Side-chain swaps in a minibinder against a DUF1643 protein

The starting design was an 86-residue helical minibinder, and its target was a DUF1643 domain-containing protein from Bacillales.

Target sequence: MNRPTWREDETVEVRFDETKTYRYLLACSWEQGEGTVTFVMLNPSIGDEERCNPTMKRCVDFARDWGYRSMQVVNLFSYISVKPTGLLEVDDPVGAENDAHIVEAAAGSDLVVFAWGAKYGDISGRDREVARLLAEYPLHCIGKTKQGHPRHPLYLKKDLKPIVFN

Starting binder sequence: DDRALRRVLRALKRKVSPGTFEILLRIILNYERFLPDEAFEALLRAVQRSRDDTEVLRAFARFLRAMRRRRRRRRRRRRRRRRRRR

A model of the two together, with the target as the first chain:
Amino acid sequence: MNRPTWREDETVEVRFDETKTYRYLLACSWEQGEGTVTFVMLNPSIGDEERCNPTMKRCVDFARDWGYRSMQVVNLFSYISVKPTGLLEVDDPVGAENDAHIVEAAAGSDLVVFAWGAKYGDISGRDREVARLLAEYPLHCIGKTKQGHPRHPLYLKKDLKPIVFN
Amino acid sequence: DDRALRRVLRALKRKVSPGTFEILLRIILNYERFLPDEAFEALLRAVQRSRDDTEVLRAFARFLRAMRRRRRRRRRRRRRRRRRRR
Repeated sequence: MNRPTWREDETVEVRFDETKTYRYLLACSWEQGEGTVTFVMLNPSIGDEERCNPTMKRCVDFARDWGYRSMQVVNLFSYISVKPTGLLEVDDPVGAENDAHIVEAAAGSDLVVFAWGAKYGDISGRDREVARLLAEYPLHCIGKTKQGHPRHPLYLKKDLKPIVFN
Repeated sequence: DDRALRRVLRALKRKVSPGTFEILLRIILNYERFLPDEAFEALLRAVQRSRDDTEVLRAFARFLRAMRRRRRRRRRRRRRRRRRRR
């Protein structure tokens, strides 16, 4: 099964730790639009920098539809894992430089969108830690679960707009 | 005067890991070098009060938010002045 590809007009930047065990940032920009949106997701998957995936494609499509010219993805946990359960099997799923990258991305963006989904965001209180880290920023999401968790973009209608999260 | 900046950088180097320091240094260098000394003095006090990397990063997030809002206000004032002169 082939993953989606990045479009020809999309420029991708990725930042890893030295061992490529953690991905701190994935950024994508294009020609149309203005400003930058940052999505805070759960954790990175394998190989996103060379091949897009359905989640990244939805994030790009939302960002384009909202009028932005670039988007950034940071994560609650920067540990690279295909399955979220892998976050429970490693001593440090956050990564030593992850919070600094989250701060850098938020400071450089016009909108911050939480989108890590219904599960696993609360491991070790991590969702609350990141919300406190960014307490001075207006925080948004695309939707909320009944329990108040910010919904993952893959399962949402394509025409939704950001709403206030806090 | 870059004395306030040097004091901030020394305090950061003592308080955070080398990797985090390099990221914070990159952020500072991306903002205008001519930030007022009182902004750096306030950041220095917040860094000195901080007990760990997390508190330093929260102080930095607050600092960067304030600086971004300041830059946006300056751009809006310049655009309005240009429109009035036309």

Nothing was tested at the bench; all structures and effects on binding were predicted by a model.

The binder met the target with its second and fourth helices. From the second, Ile23 and Ile27 lay against the target helix that runs through Ala100 and Glu104, while Arg26 formed a salt bridge with Glu104. Along the fourth, Leu57, Ala61 and Leu64 covered the target's Ala100, Val103 and Ala107. Binder Arg58 lay on target Arg132 and Leu133, Arg62 and Arg65 met the loop beginning at Glu136, and Arg68 and Arg72 paired with Asp110. Each mutant was made from the best design so far, called the template, and compared with it.

The first mutant changed glycine 19 to histidine, arginine 58 to leucine and arginine 65 to lysine. These substitutions were predicted to reduce affinity sharply. In the template, Gly19 grazed target Glu97, Arg58 lay beside Arg132, and Arg65 hydrogen-bonded to the backbone of Glu136. The mutant could not be placed reliably on the target, so no single swap could be blamed.

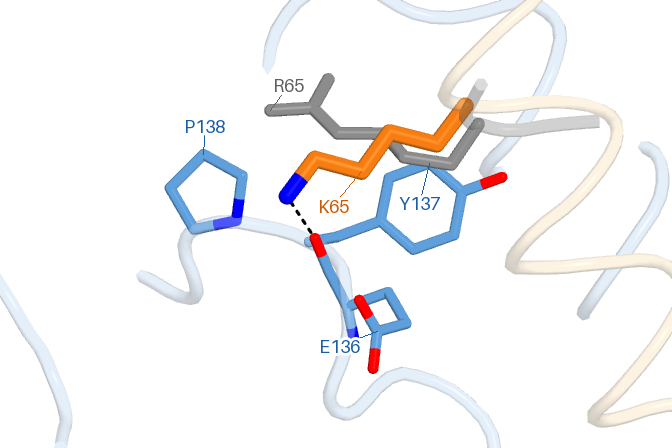
Arginine 65 to lysine near target Glu136, Tyr137 and Pro138, with the old side chain gray, the new one orange and the target's residues blue. The close-ups each come from a single predicted structure, whose polar contacts are dashed; some don't hold up in repeat predictions, and the text doesn't count them.

Next, arginine 58 was changed to isoleucine. The modelled complex held together more tightly than the template's. Isoleucine kept the contacts with target Arg132 and Leu133 without setting one positive charge beside another. A nonpolar group probably suited the leucine and the hydrocarbon stem of the target's arginine. This mutant became the template.

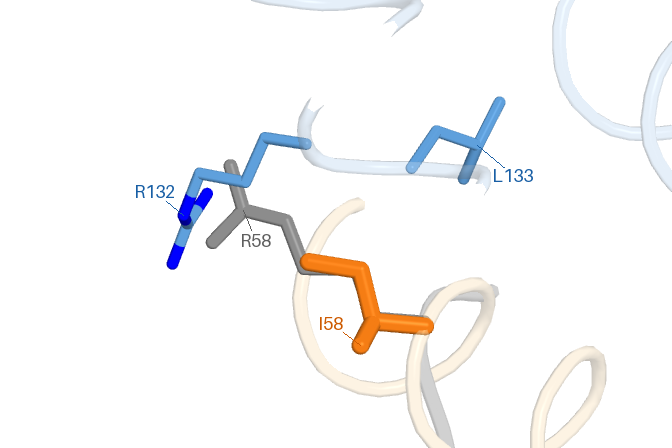
Arginine 58 to isoleucine beside target Arg132 and Leu133.

With arginine 65 changed to tyrosine, the binder was expected to bind about equally well. In this template the arginine rested on target Tyr137 and Pro138, and the tyrosine covered both and reached Glu136 too. A ring and a long aliphatic stem seemed to serve this loop comparably, and Arg65 stayed.

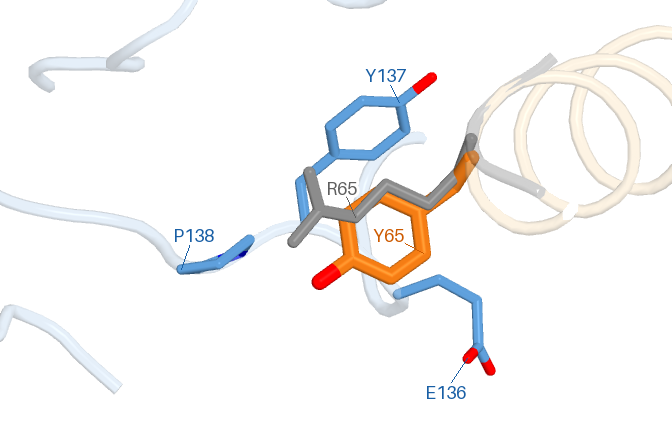
Arginine 65 to tyrosine against target Glu136, Tyr137 and Pro138.

Another mutant combined isoleucine 23 to valine, isoleucine 27 to histidine and isoleucine 58 to glutamate. According to the prediction, it was far worse at holding the target. The isoleucines had touched target Glu97, Ala100 and His101 from position 23, Glu104 from 27, and Arg132 and Leu133 from 58. No trustworthy arrangement emerged, perhaps because nonpolar surface was lost on both binder helices at once.

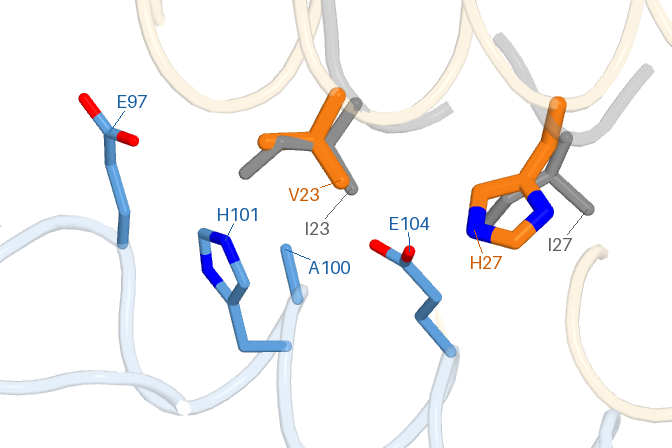
Isoleucine 23 to valine and isoleucine 27 to histidine, with target Glu97, Ala100, His101 and Glu104.

Swapping isoleucine 23 to methionine lowered the predicted affinity. Methionine still touched target Ala100 and His101 but traded Glu97 for Glu104, and binder Arg68 lost its hydrogen bond to the backbone of target Ala107. That distant loss suggested that the longer, more flexible side chain had shifted the binder's seating.

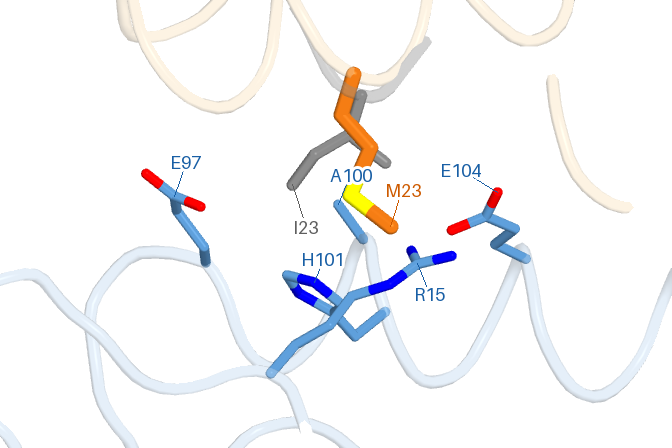
Isoleucine 23 to methionine among target Glu97, Ala100, His101 and Glu104.

The mutant with arginine 68 changed to asparagine formed a complex computed to be about as tight as the template's. Asparagine preserved the hydrogen bond to the backbone of target Ala107 but gave up the salt bridge with Asp110. That ion pair apparently added little, as is common where water competes for the charges. The template was unchanged.

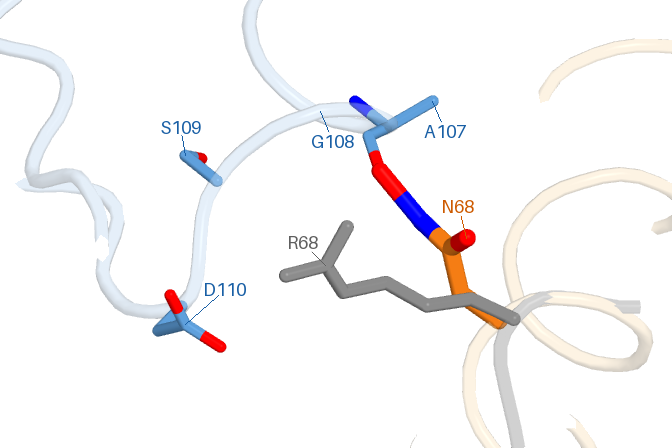
Arginine 68 to asparagine near target Ala107 and Asp110.

When isoleucine 58 was changed to glutamate on its own, the binder was predicted to bind worse. Glutamate formed a salt bridge with target Arg132 and still touched Leu133. Stripping water from a carboxylate next to a leucine may have cost more than the pairing returned. Isoleucine had now outdone both a positive and a negative residue here.

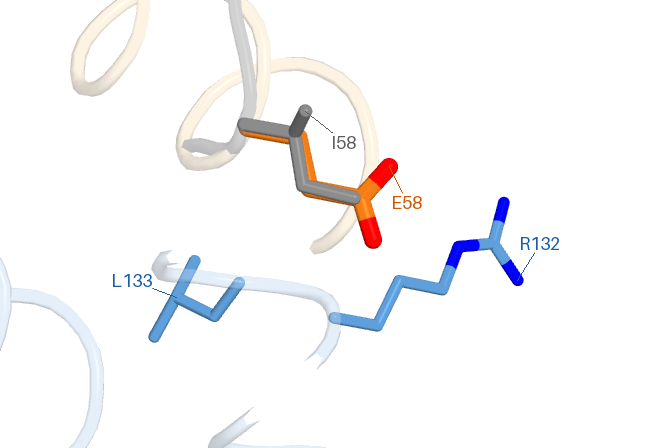
Isoleucine 58 to glutamate beside target Arg132 and Leu133.

Changing isoleucine 27 to arginine made the binder, by the model's account, much worse at holding the target. Both side chains lay against target Glu104, but arginine gained no salt bridge despite its opposite charge. The contacts did not explain so large a drop, though the site may have needed a compact nonpolar residue.

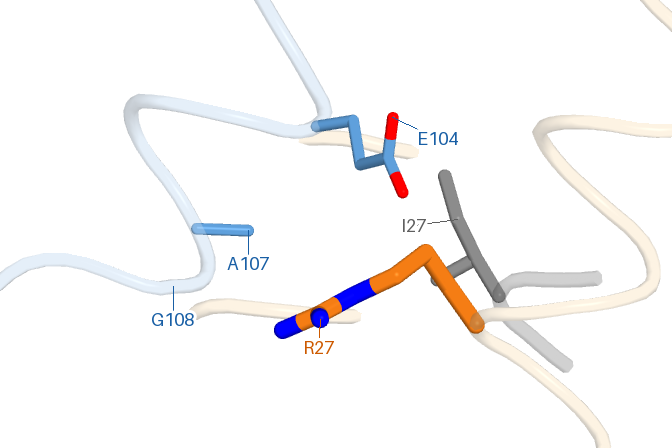
Isoleucine 27 to arginine near target Glu104, Ala107 and Gly108.

Glycine 19 to glutamine, leucine 64 to glutamine and arginine 65 to asparagine were then tried together. Predicted affinity fell steeply. Before the swaps, Gly19 brushed target Glu97, Leu64 covered Ala107, and Arg65 lay along Tyr137 and Pro138. Polar amides may have covered these surfaces poorly, but the mutant's position was too uncertain to show it.

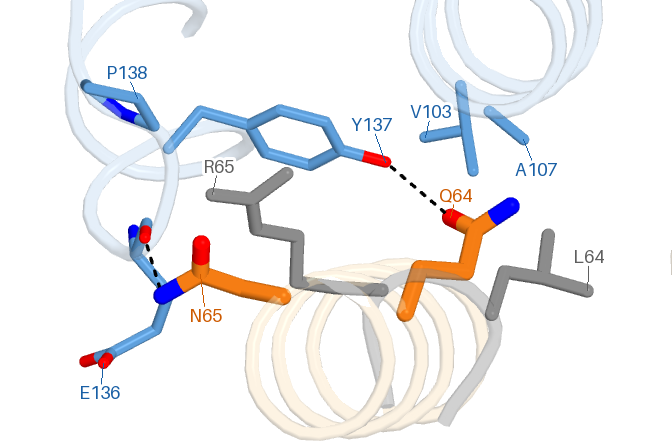
Arginine 65 to asparagine and leucine 64 to glutamine, with target Val103, Ala107, Tyr137 and Pro138.

A further mutant carried alanine 61 to glycine, leucine 64 to serine and arginine 65 to aspartate. Its modelled complex was much looser than the template's. Glycine lost alanine's contact with target Val103 and its backbone hydrogen bond to Tyr137. Serine still touched Ala107, but aspartate left Tyr137 and Pro138 and merely skimmed Glu136. Binder Ile27 and Leu57 reached Val103, while Arg68 let go of Ala107 and Asp110. Shrinking three side chains probably reseated the helix.

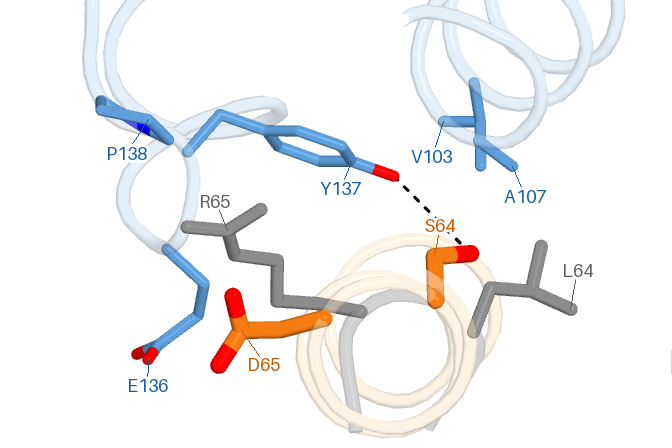
Leucine 64 to serine and arginine 65 to aspartate, with target Val103, Ala107, Glu136, Tyr137 and Pro138.

With isoleucine 27 changed to glutamate, the binder was expected to bind less well. The new side chain stayed against target Glu104, bringing two negative charges together, and binder Arg68 lost its hydrogen bond to target Ala107. Repulsion could not be the whole lesson, since arginine had done still worse here. Losing isoleucine's nonpolar, branched shape was the likelier common cause.

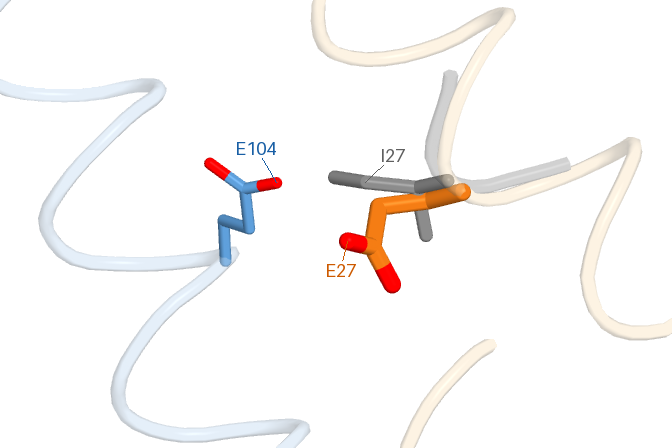
Isoleucine 27 to glutamate against target Glu104.

According to the prediction, changing leucine 57 to isoleucine weakened the binder's hold. Isoleucine kept leucine's contacts with target Asp99 and Ala100 and added Val103, so the contacts alone did not account for the decline. Branching closer to the backbone may have fitted less comfortably in this helix.

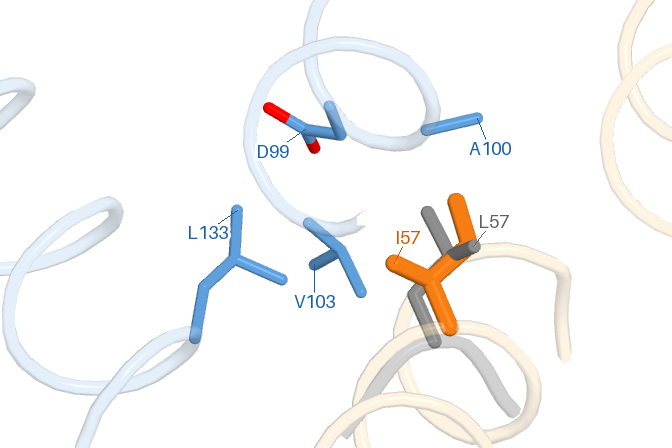
Leucine 57 to isoleucine among target Asp99, Ala100, Val103 and Leu133.

The substitution of alanine 61 to leucine greatly reduced the computed affinity. Leucine touched target Val103, Ala107, Leu134 and Tyr137, and binder Leu57 picked up Val103 and Leu133, but the backbone hydrogen bond from position 61 to Tyr137 disappeared. The methyl group had probably allowed a close approach that a bulkier group prevented. Touching more residues did not mean fitting better.

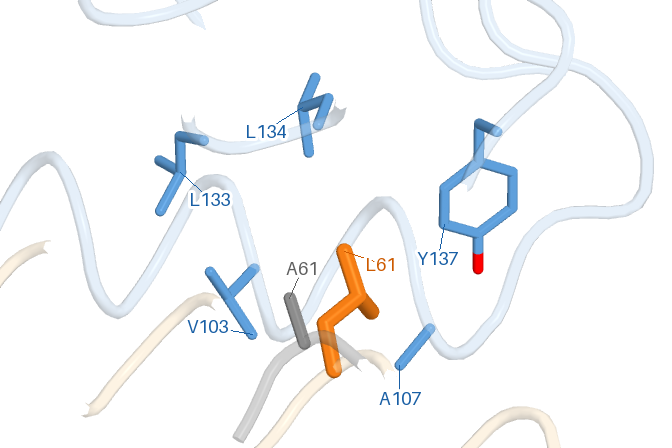
Alanine 61 to leucine among target Val103, Ala107, Leu134 and Tyr137.

Isoleucine 23 to proline, glutamate 55 to aspartate and alanine 61 to lysine went into one mutant. Its complex was predicted to be less tight than the template's. Proline lost target His101, and aspartate lost a faint contact with Arg132. Lysine stayed against Val103 and Tyr137 and hydrogen-bonded to the backbone of Leu133, but the bond to Tyr137 was gone. Binder Ile58, Arg65 and Arg68 also shed contacts. Proline's strain on a helix and lysine's bulk were both plausible causes.

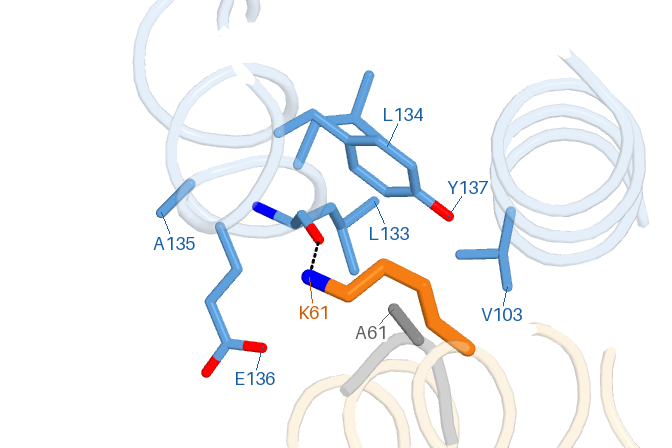
Alanine 61 to lysine near target Val103, Leu133 and Tyr137.

When isoleucine 23 to valine, aspartate 37 to glutamate and arginine 68 to tyrosine were made together, the binder was expected to bind better. Valine kept target Ala100 and exchanged Glu97 and His101 for Glu104. Position 37 had no lasting contact with the target in either form. Tyrosine lay against Asp110 and hydrogen-bonded to it, replacing arginine's salt bridge and its bond to Ala107. A ring can offer both surface and a hydrogen-bond donor, but no swap could be credited separately. All three entered the template.

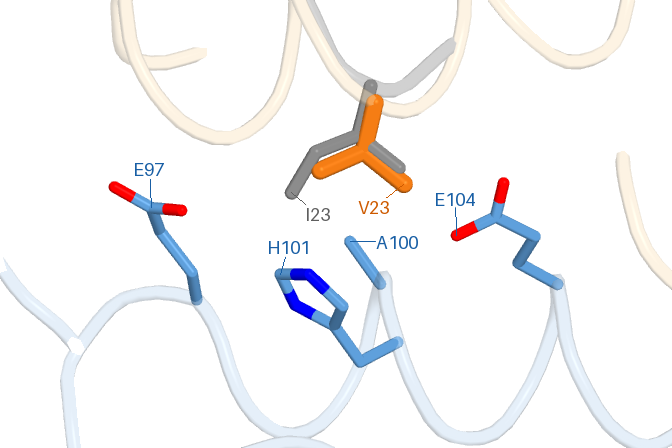
Isoleucine 23 to valine, with target Glu97, Ala100, His101 and Glu104.

The next mutant changed tyrosine 31 to phenylalanine, isoleucine 58 to lysine and tyrosine 68 to proline. The model judged it far worse at holding the target. Phenylalanine lost a glancing contact with target Ala107, lysine put a positive charge back beside Arg132, and proline abandoned Asp110. Repulsion and a distorted fourth helix may both have contributed.

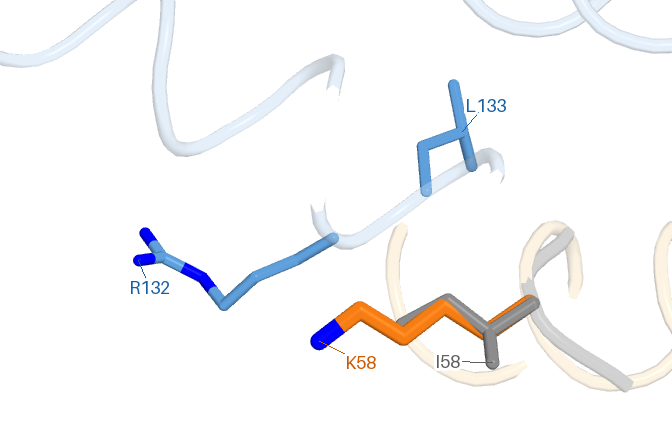
Isoleucine 58 to lysine beside target Arg132 and Leu133.

Swapping alanine 66 to arginine was roughly neutral for predicted affinity. Neither residue made a persistent contact with the target, so the added length and charge presumably went into solvent. The template kept its alanine.

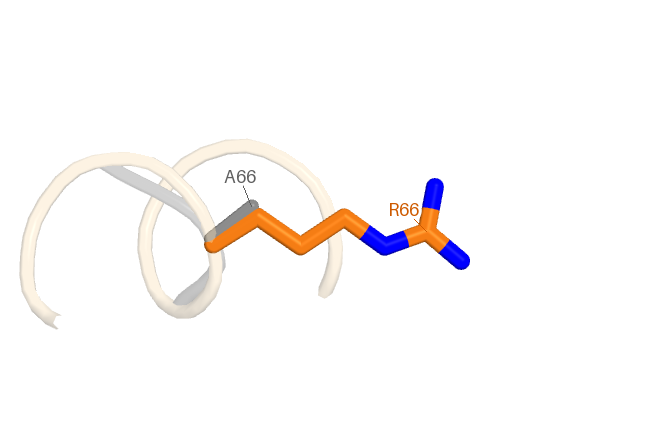
Alanine 66 to arginine, with no target residue near enough to be drawn.

Leucine 57 to glutamate, alanine 61 to phenylalanine and tyrosine 68 to methionine were also combined. The resulting complex was computed to be far less tight than the template's, and its geometry was unreliable. Judging from the old contacts, glutamate would have put an acid near target Asp99, phenylalanine would have crowded Val103 and Tyr137, and methionine lacked the hydroxyl that bonded to Asp110. Their separate effects remained unknown.

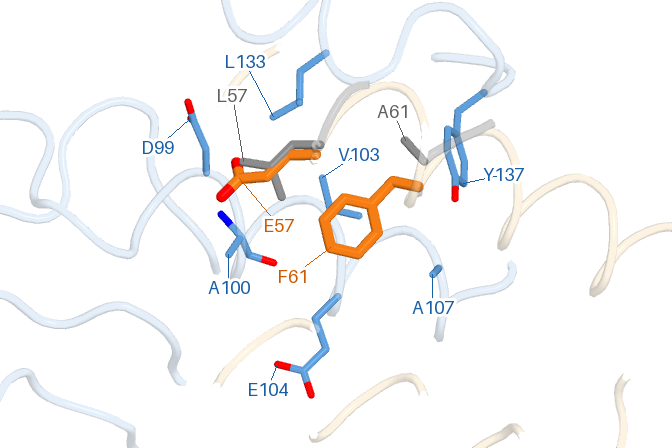
Leucine 57 to glutamate and alanine 61 to phenylalanine, laid onto the earlier design's pose, with target Asp99, Ala100, Val103 and Tyr137.

The best design overall carried isoleucine 23 to valine, aspartate 37 to glutamate, arginine 58 to isoleucine and arginine 68 to tyrosine. It was predicted to bind far better than the starting design, and its interface was modelled with confidence.

Final binder sequence: DDRALRRVLRALKRKVSPGTFEVLLRIILNYERFLPEEAFEALLRAVQRSRDDTEVLIAFARFLRAMYRRRRRRRRRRRRRRRRRR

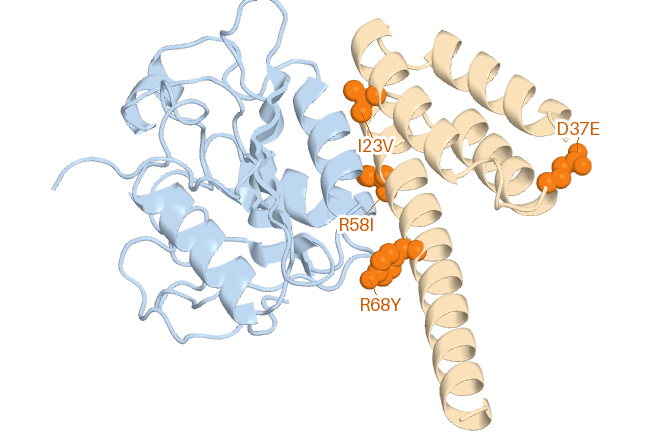
The whole final complex, with the target pale blue, the binder pale orange and the side chains that differ from the start shown as orange spheres.

For this target, the predictions favored a close-fitting, largely nonpolar center. That meant binder Leu57 over target Asp99 and Ala100, a small Ala61 against Val103 with its backbone bond to Tyr137, and an uncharged Ile58 against Arg132 and Leu133. Leu64 over Ala107 belonged to the same strip, though it was never varied alone. On the second helix, they favored compact branched residues: valine or isoleucine at 23 by target Ala100, and isoleucine at 27 by Glu104.

The edges appeared more forgiving. Arginine or tyrosine at binder position 65 served the target's Tyr137 and Pro138, and position 68 accepted several hydrogen-bond donors near Ala107 and Asp110, with tyrosine in the best design. The salt bridges from binder Arg26 to target Glu104 and from Arg62 to Glu136 were retained but never tested. The predictions argued against either charge at 27 or 58, methionine at 23, isoleucine at 57, bulk at 61 and, less certainly, proline in the contacting helices.